# Mutating an antibody Fv against a DUF982 protein

The target is a DUF982 domain-containing protein from the Rhizobium/Agrobacterium group: MARTHWQQPVTIGRDVIAGPHEAIRFMDRHWPPIKGMCFARAHLSCLAALDGRETAEDARLRFEAAVSEAKLH

The starting antibody Fv is: VH: QVQLVQSGAEVKKPGSSVKVSCKASGYTSDYDRIHWVRQAPGQGLEWIGVILMSILFPAYNQKFKGRATITADKSTSTAYMELSSLRSEDTAVYYCARLHIRESGNSAKKIVWGQGTLVTVSS VL: QIQLTQSPSSLSASVGDRVTITCSASSSISNNYWYQQKPGKAPKAWIYKTSNLYSGVPSRFSGSGSGTDYTLTISSLQPEDFATYYCQQNYKLPFTFGGGTKVEIK

Predicted complex (target, then binder):
């Protein structure tokens, strides 16, 4: 749980997303119905970061790209 | 112990469709990502797409969008890849792969490939 | 999409030789990945995040690289290393693989 957190959490409106696990939960529960390639890449990257196959910072950047793609504020 | 077991080889005519199944035996989780990759005879590997099991969302290589349909049934732990409008160039071994598995304990961090399904498209 | 070019496409070497396989990406990527495939078998994950060996992979294997240029090295080739090795990128979708390098033991 505390093992994979972002140094700079991502904020979406009132939600503060502290790391890849929280990001997956947010993507599963709170994302708009239409999803693009940035969403898919971010979802894969967050899981890969939890598994150690990709870096946590890469996952954070991809999550931000997905947030931008979905125009979430 | 997790294994991915795929459906058997198929011979198809051009213009038809094929649906390959990939059943996970053993422990599975919503964190599973099931990828589909193919390999034409004597050729390299080509990524078709993935399904995000937690929300059953597929993403596709643009090359196959419109012809490939990736789905899954959580209750049977089975993913499916259907390819329509088959051509001779679609002759290949089709693999499913699970690139990450989370379960209690760390032994679940494994990449598992199915045994492959040969699809032959000929007139 | 990001194209991966592997070199050489095949090689033949003696037991004990040092073998190097290269992978060049058409644009910069963060890391590459390597798979080993033996005839008639599914690929096996071999190296992740450029230089990390999966469990069970012999320590004679190593990976390195950055940007567009990556390598897989076998420090002392063994008979069981006969296989085709594939470079992979998952920096961008679609994920892509190199064309493979077939390693044959003399």
């Amino acid at each position: 749980m505390a093992r994979t957190h972002w140094q700079q959490p991502v904020t979406i409106g009132r939600d503060v997303i502290a790391g890849p696990h929280e990001a997956i939960r947010f993507m599963d529960r709170h994302w708009p119905p239409i999803k693009g390639m940035c969403f898919a890449r971010a979802h894969l990257s967050c899981l890969a970061a939890l598994d150690g196959r990709e870096t946590a910072e890469d996952a954070r950047l991809r999550f931000e790209a997905a947030v931008s793609e979905a125009k979430l504020h | 112990q997790v294994q991915l077991v795929q459906s058997g080889a198929e011979v198809k005519k051009p213009g038809s469709s094929v649906k390959v199944s990939c059943k996970a035996s053993g422990y599975t989780s919503d964190y599973d990502r099931i990828h589909w990759v193919r390999q034409a005879p004597g050729q390299g590997l080509e990524w078709i797409g993935v399904i995000l099991m937690s929300i059953l969302f597929p993403a596709y290589n643009q090359k196959f969008k419109g012809r490939a349909t990736i789905t899954a049934d959580k209750s049977t732990s089975t993913a499916y890849m259907e390819l329509s409008s088959l051509r001779s160039e679609d002759t290949a071994v089709y693999y499913c792969a699970r690139l990450h598995i989370r379960e209690s304990g760390n032994s679940a961090k494994k990449i598992v490939w199915g045994q492959g399904t040969l699809v032959t498209v000929s007139s | 999409q990001i194209q991966l070019t592997q070199s050489p496409s095949s090689l033949s070497a003696s037991v004990g030789d040092r073998v190097t396989i290269t992978c060049s990406a058409s644009s910069s990527i963060s890391n590459n990945y390597w798979y080993q495939q033996k005839p008639g078998k599914a690929p096996k994950a071999w190296i992740y995040k450029t230089s990390n060996l999966y469990s069970g992979v012999p320590s004679r294997f190593s990976g390195s690289g950055s940007g567009t240029d990556y390598t897989l090295t076998i420090s002392s080739l063994q008979p069981e290393d006969f296989a085709t090795y594939y470079c992979q990128q998952n920096y961008k979708l679609p994920f892509t693989f190199g064309g493979g390098t077939k390693v044959e033991i003399k």

The site is mostly helical. The heavy chain covers a nonpolar patch around target F39, L44 and L47, while the light chain meets target M37, R41, D58 and R62. Both approach target D51 to E54, where a helix runs into a loop. Numbering is sequential along each chain and follows no antibody scheme.

Every structure and binding outcome here is a computational prediction, not a measurement. Each candidate adds one mutation to the incumbent, the best design so far, and is compared with it.

## Heavy H100->G

Heavy H100->G is predicted to make the binder much stickier toward the target, and this candidate becomes the incumbent. In CDR-H3, histidine only grazes target D51, and glycine only grazes target L47. Heavy R102 even loses its hydrogen bond to the backbone of target L50. The contacts do not explain the gain; glycine may relieve crowding or let the loop bend more comfortably.

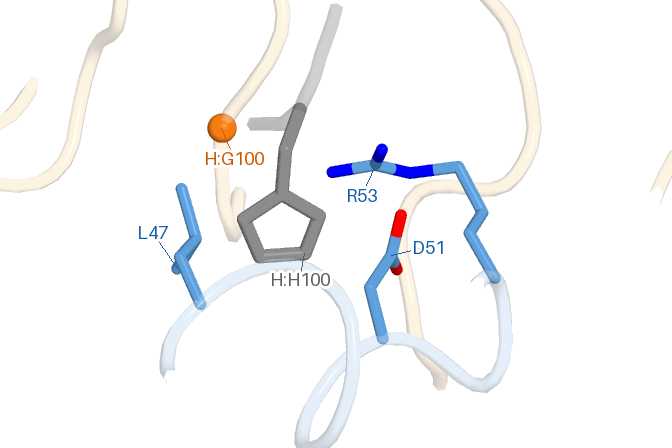
Heavy H100->G, with the old residue in gray, the new one in orange, and target L47, D51 and R53 in blue. These views use one predicted model apiece and draw its polar contacts as dashes; a bond that most other predictions lack is treated as absent in the text.

## Heavy F57->I

The sequence containing heavy F57->I is predicted to bind far more loosely, so the incumbent stays. This CDR-H2 phenylalanine rests against target K35 and F39, whereas isoleucine reaches only K35. Heavy I55 also loses target K35, and light F95 loses target L44. A side chain that branches next to the backbone may be poorly shaped to reach the target's aromatic ring.

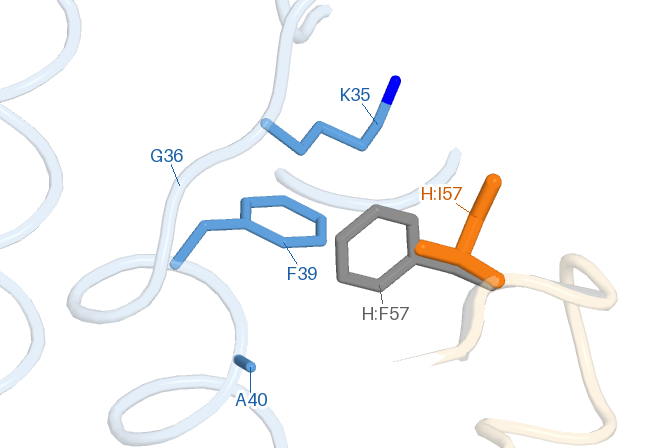
Heavy F57->I beside target K35, G36, F39 and A40.

## Light N90->K

Relative to the incumbent, light N90->K is predicted to disfavor complex formation, and it is dropped. Both CDR-L3 residues hydrogen-bond to target R41 through their backbone. Lysine, however, gives up asparagine's hydrogen bond to target E54 and brings a positive charge near target R53, which suggests repulsion as the cause.

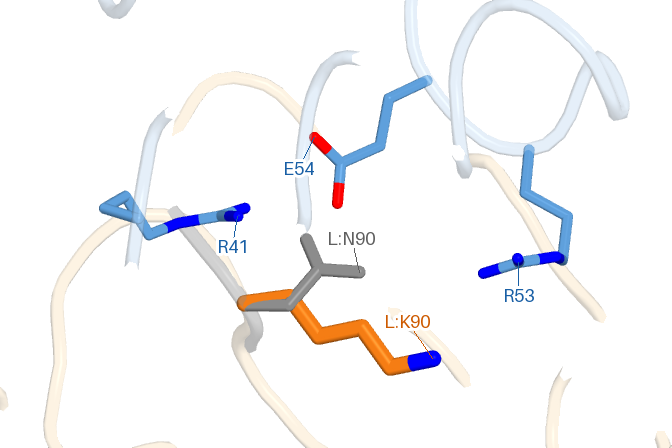
Light N90->K with target R41, R53 and E54.

## Heavy H35->I

With heavy H35->I, the binder is expected to bind about as strongly as the incumbent, which stays. The CDR-H1 histidine just brushes target L44, and isoleucine has no lasting contact. In CDR-H3, heavy R102 and K109 gain backbone hydrogen bonds to target D51, and heavy A108 replaces heavy L99 against target R53, with no evident net benefit.

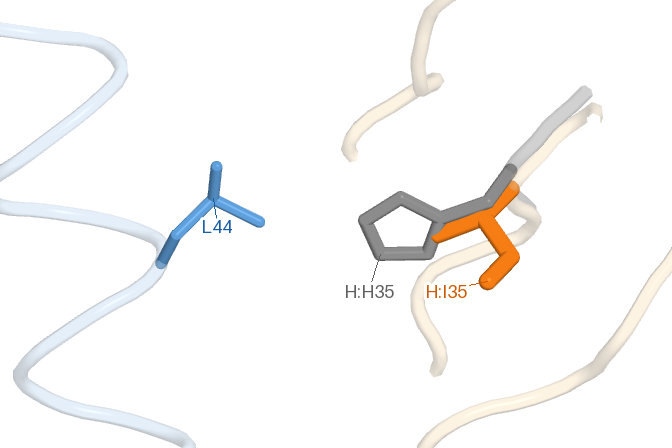
Heavy H35->I near target L44.

## Heavy L52->F

Heavy L52->F renders the modelled binder less sticky and is not kept. The CDR-H2 leucine lies against target H43 and L44. Phenylalanine keeps both and adds target A40, while heavy H35 settles against target L44. The added contacts do not account for the loss, though the larger ring may fit with some strain.

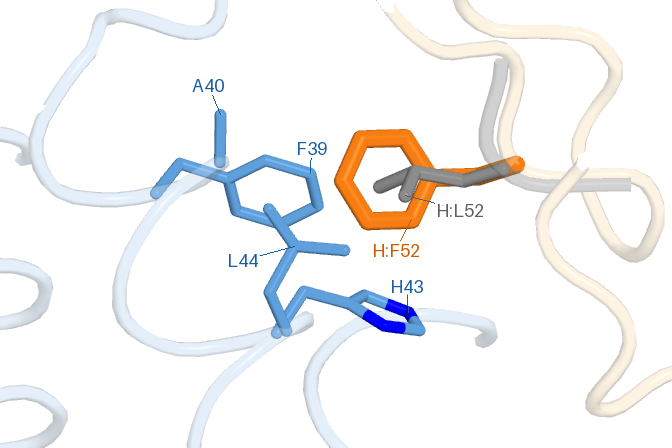
Heavy L52->F with target F39, A40, H43 and L44.

## Light S30->Y

The sequence carrying light S30->Y is computed to bind more loosely, so serine stays. In CDR-L1, serine hydrogen-bonds to target D58, while tyrosine finds no stable partner. Both have a hydroxyl, but tyrosine probably holds it too far from the backbone to meet that carboxylate.

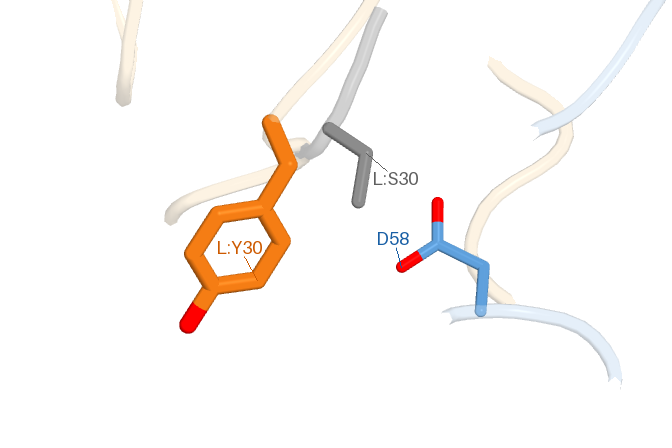
Light S30->Y beside target D58.

## Heavy R33->Y

Against the incumbent, heavy R33->Y is predicted to disfavor the complex strongly, and it is discarded. This CDR-H1 arginine hydrogen-bonds to target H43, including its backbone, and lies along target L44 and L47. The tyrosine candidate cannot be placed reliably on the target, so its contacts are unknown. One possibility is that a broad, rigid ring does not fit where a flexible chain does.

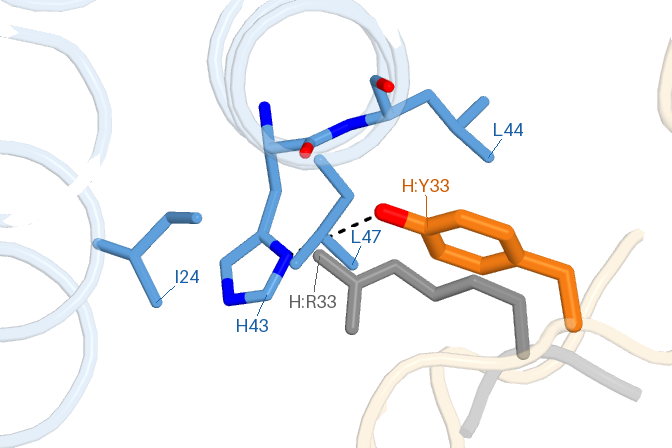
Heavy R33->Y with target I24, H43, L44 and L47.

## Heavy A108->P

With heavy A108->P, the binder is expected to bind more strongly than the incumbent, and takes its place. The CDR-H3 alanine hardly reaches target D51, whereas proline sits against target R53. Heavy G100 gains a backbone hydrogen bond to that arginine, and heavy R102 gains hydrogen bonds to target L50 and D51. Proline restricts the backbone and may hold the loop in a shape that suits these partners.

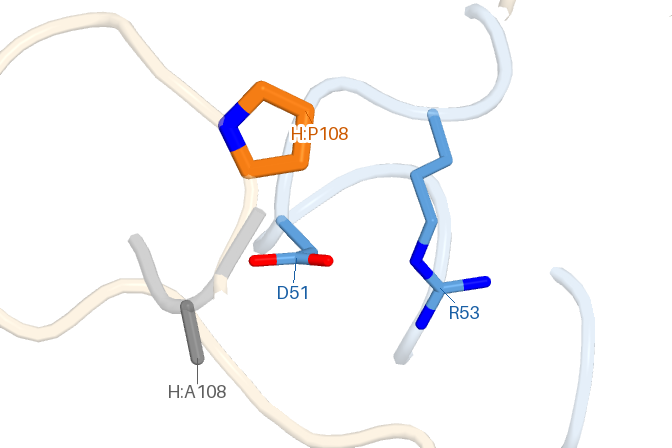
Heavy A108->P near target D51 and R53, with the old binder laid onto the new pose.

## Heavy R33->S

Heavy R33->S makes the binder stickier in the prediction, and joins heavy G100 and P108 in the incumbent. Serine gives up arginine's hydrogen bonds to target H43 and its packing, leaving only a faint touch on target L44. Light L93 gains contact with target A40. Arginine's bonds may not repay the cost of placing a large, charged group beside leucines. Together with the tyrosine result, this suggests a preference for a small residue.

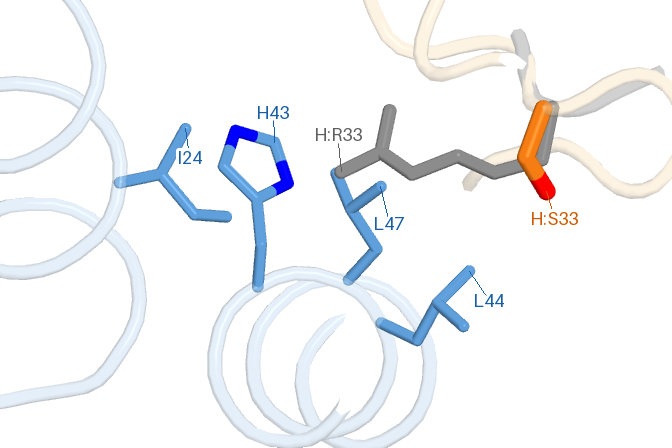
Heavy R33->S with target I24, H43, L44 and L47.

## Heavy R102->N

The sequence containing heavy R102->N binds with roughly unchanged predicted tightness, so arginine stays. In CDR-H3, arginine hydrogen-bonds to the backbone of target L50 and D51 and leans on the latter. Asparagine retains only the bond from its own backbone to target D51, so the arginine side chain appears to add little overall.

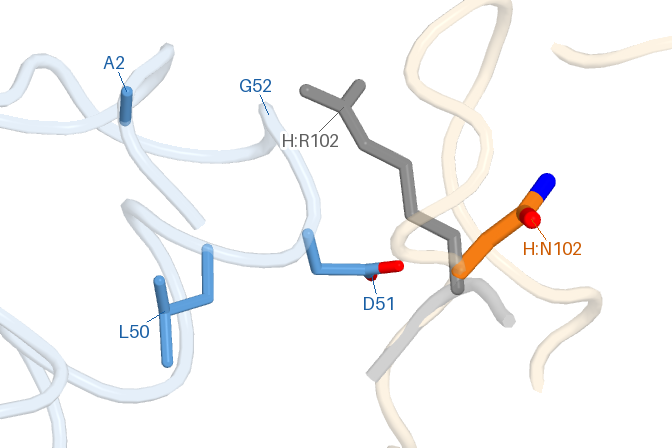
Heavy R102->N with target A2, L50, D51 and G52.

## Light N90->E

Light N90->E seems to leave modelled complex formation unaffected, and the incumbent stands. Glutamate keeps the backbone bond to target R41 and trades the hydrogen bond to target E54 for packing against it, despite their like charges. Light F95 loses target L44. Nearby target arginines may offset a negative charge here while penalizing lysine's positive one.

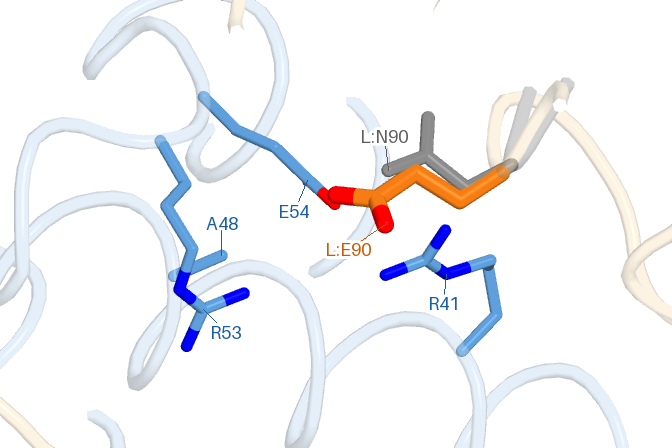
Light N90->E with target R41, A48, R53 and E54.

## Light Y33->E

With light Y33->E, the binder is computed to bind about as strongly as the incumbent, so tyrosine remains. This CDR-L1 residue lies against target R53 and hydrogen-bonds to its backbone. Glutamate scarcely meets that arginine, but the framework residue light Y48 gains contact with it and may compensate.

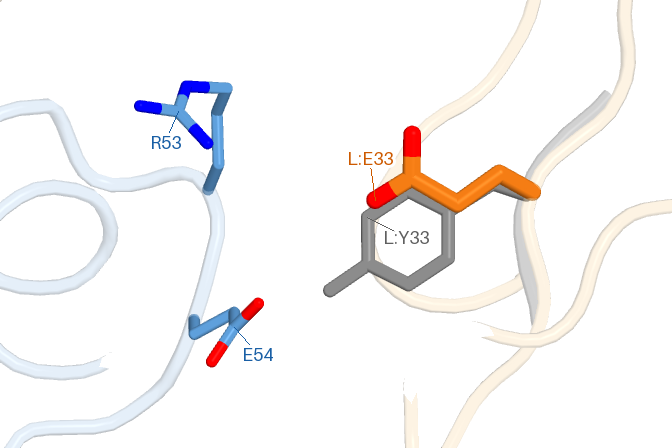
Light Y33->E beside target R53 and E54.

## Heavy F57->L

Heavy F57->L leaves predicted stickiness about the same and is not adopted. Like phenylalanine, leucine contacts both target K35 and F39, and heavy Y31 additionally reaches target M1. Isoleucine, tried on an earlier incumbent, misses target F39, so reach and shape seem to matter more here than aromaticity.

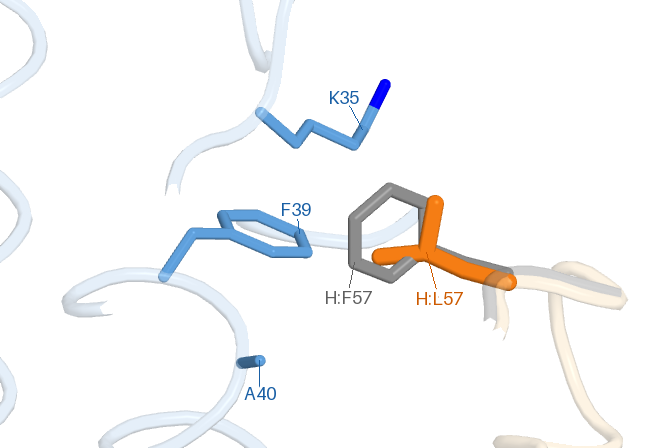
Heavy F57->L beside target K35, F39 and A40.

## Light F95->Q

The sequence carrying light F95->Q is expected to bind about as tightly, and the incumbent holds. The CDR-L3 phenylalanine rests on target R41 and L44, while glutamine makes no persistent contact. Neighbors may make up the difference, as light Y91 gains packing against target R62 and light L93 against target L44.

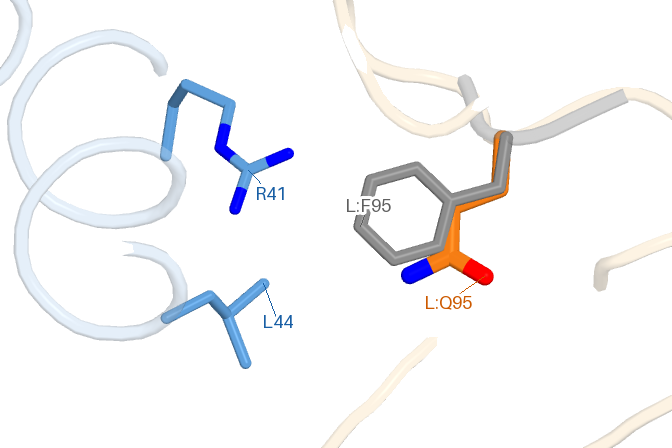
Light F95->Q with target R41 and L44.

## Light K49->F

Relative to the incumbent, light K49->F has little predicted effect on complex formation, so lysine stays. In CDR-L2, lysine hydrogen-bonds to the backbone of target G52 and lies along target R53 and E54. Phenylalanine instead meets target E54 and T55. Hydrogen bonds from heavy R102 to target L50 and from light S30 to target D58 disappear, as does light Y33's packing on target R53. The contacts leave unclear why this costs so little.

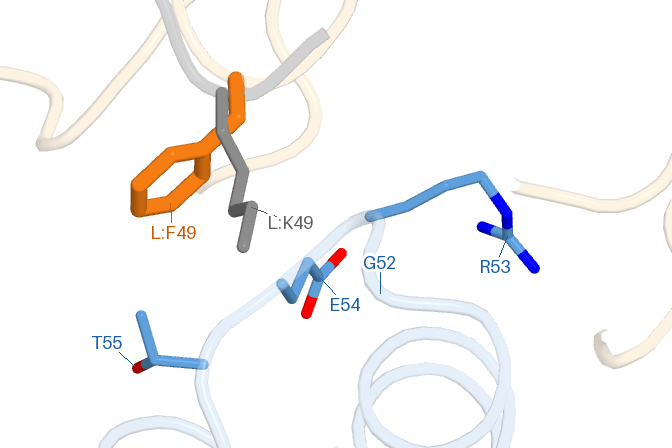
Light K49->F with target G52, R53, E54 and T55.

## Heavy Y31->P

With heavy Y31->P, the binder is predicted to bind more weakly than the incumbent, which is retained. The CDR-H1 tyrosine hydrogen-bonds to target H21 and nestles against it and target L47; proline holds no contact. Heavy G100 loses its bond to target R53, and heavy I101 leaves target L47 and L50.

In return, heavy D32 meets target L47, heavy S54 hydrogen-bonds to target H43, and heavy R102 forms a salt bridge with target D51. These gains apparently fall short of replacing the ring and the CDR-H3 contacts.

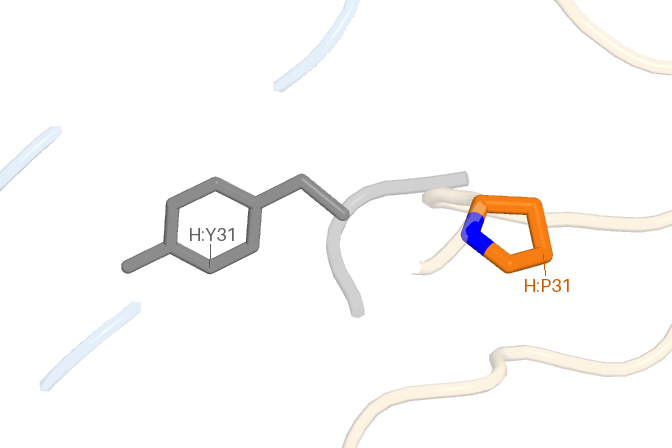
Heavy Y31->P, with the old binder laid onto the new pose and no target residue close enough to be drawn.

## What this target wants from a binder

The best design carries heavy R33->S, H100->G and A108->P, and its predicted binding is far better than that of the start: VH: QVQLVQSGAEVKKPGSSVKVSCKASGYTSDYDSIHWVRQAPGQGLEWIGVILMSILFPAYNQKFKGRATITADKSTSTAYMELSSLRSEDTAVYYCARLGIRESGNSPKKIVWGQGTLVTVSS VL: QIQLTQSPSSLSASVGDRVTITCSASSSISNNYWYQQKPGKAPKAWIYKTSNLYSGVPSRFSGSGSGTDYTLTISSLQPEDFATYYCQQNYKLPFTFGGGTKVEIK

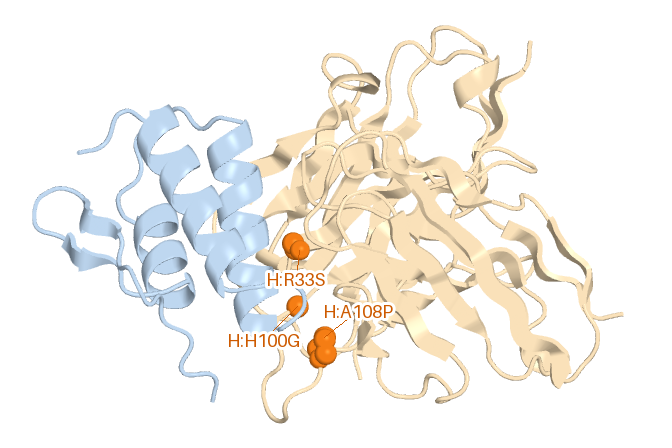
The final complex, with the target in pale blue, the binder in pale orange and the side chains that differ from the start as orange spheres.

The predictions favor small residues at heavy 33 and 100, serine and glycine respectively, with proline at heavy 108. In that combination, CDR-H3 lies against target L47, L50, D51 and R53, forming hydrogen bonds largely through its backbone.

They also favor tyrosine at heavy 31 for target H21 and L47, leucine at heavy 52 for target H43 and L44, and phenylalanine or leucine at heavy 57 for target K35 and F39. Light 30 prefers serine's short hydrogen-bonding side chain near target D58, and light 90 accepts asparagine or glutamate. Heavy 35 and 102 and light 33, 49 and 95 each tolerate the one replacement tried.

The predictions argue against bulky rings at heavy 33, heavy 52 and light 30, isoleucine at heavy 57, proline at heavy 31, and a positive charge at light 90. On this surface, they appear to reward a side chain's fit more than the number of contacts it makes.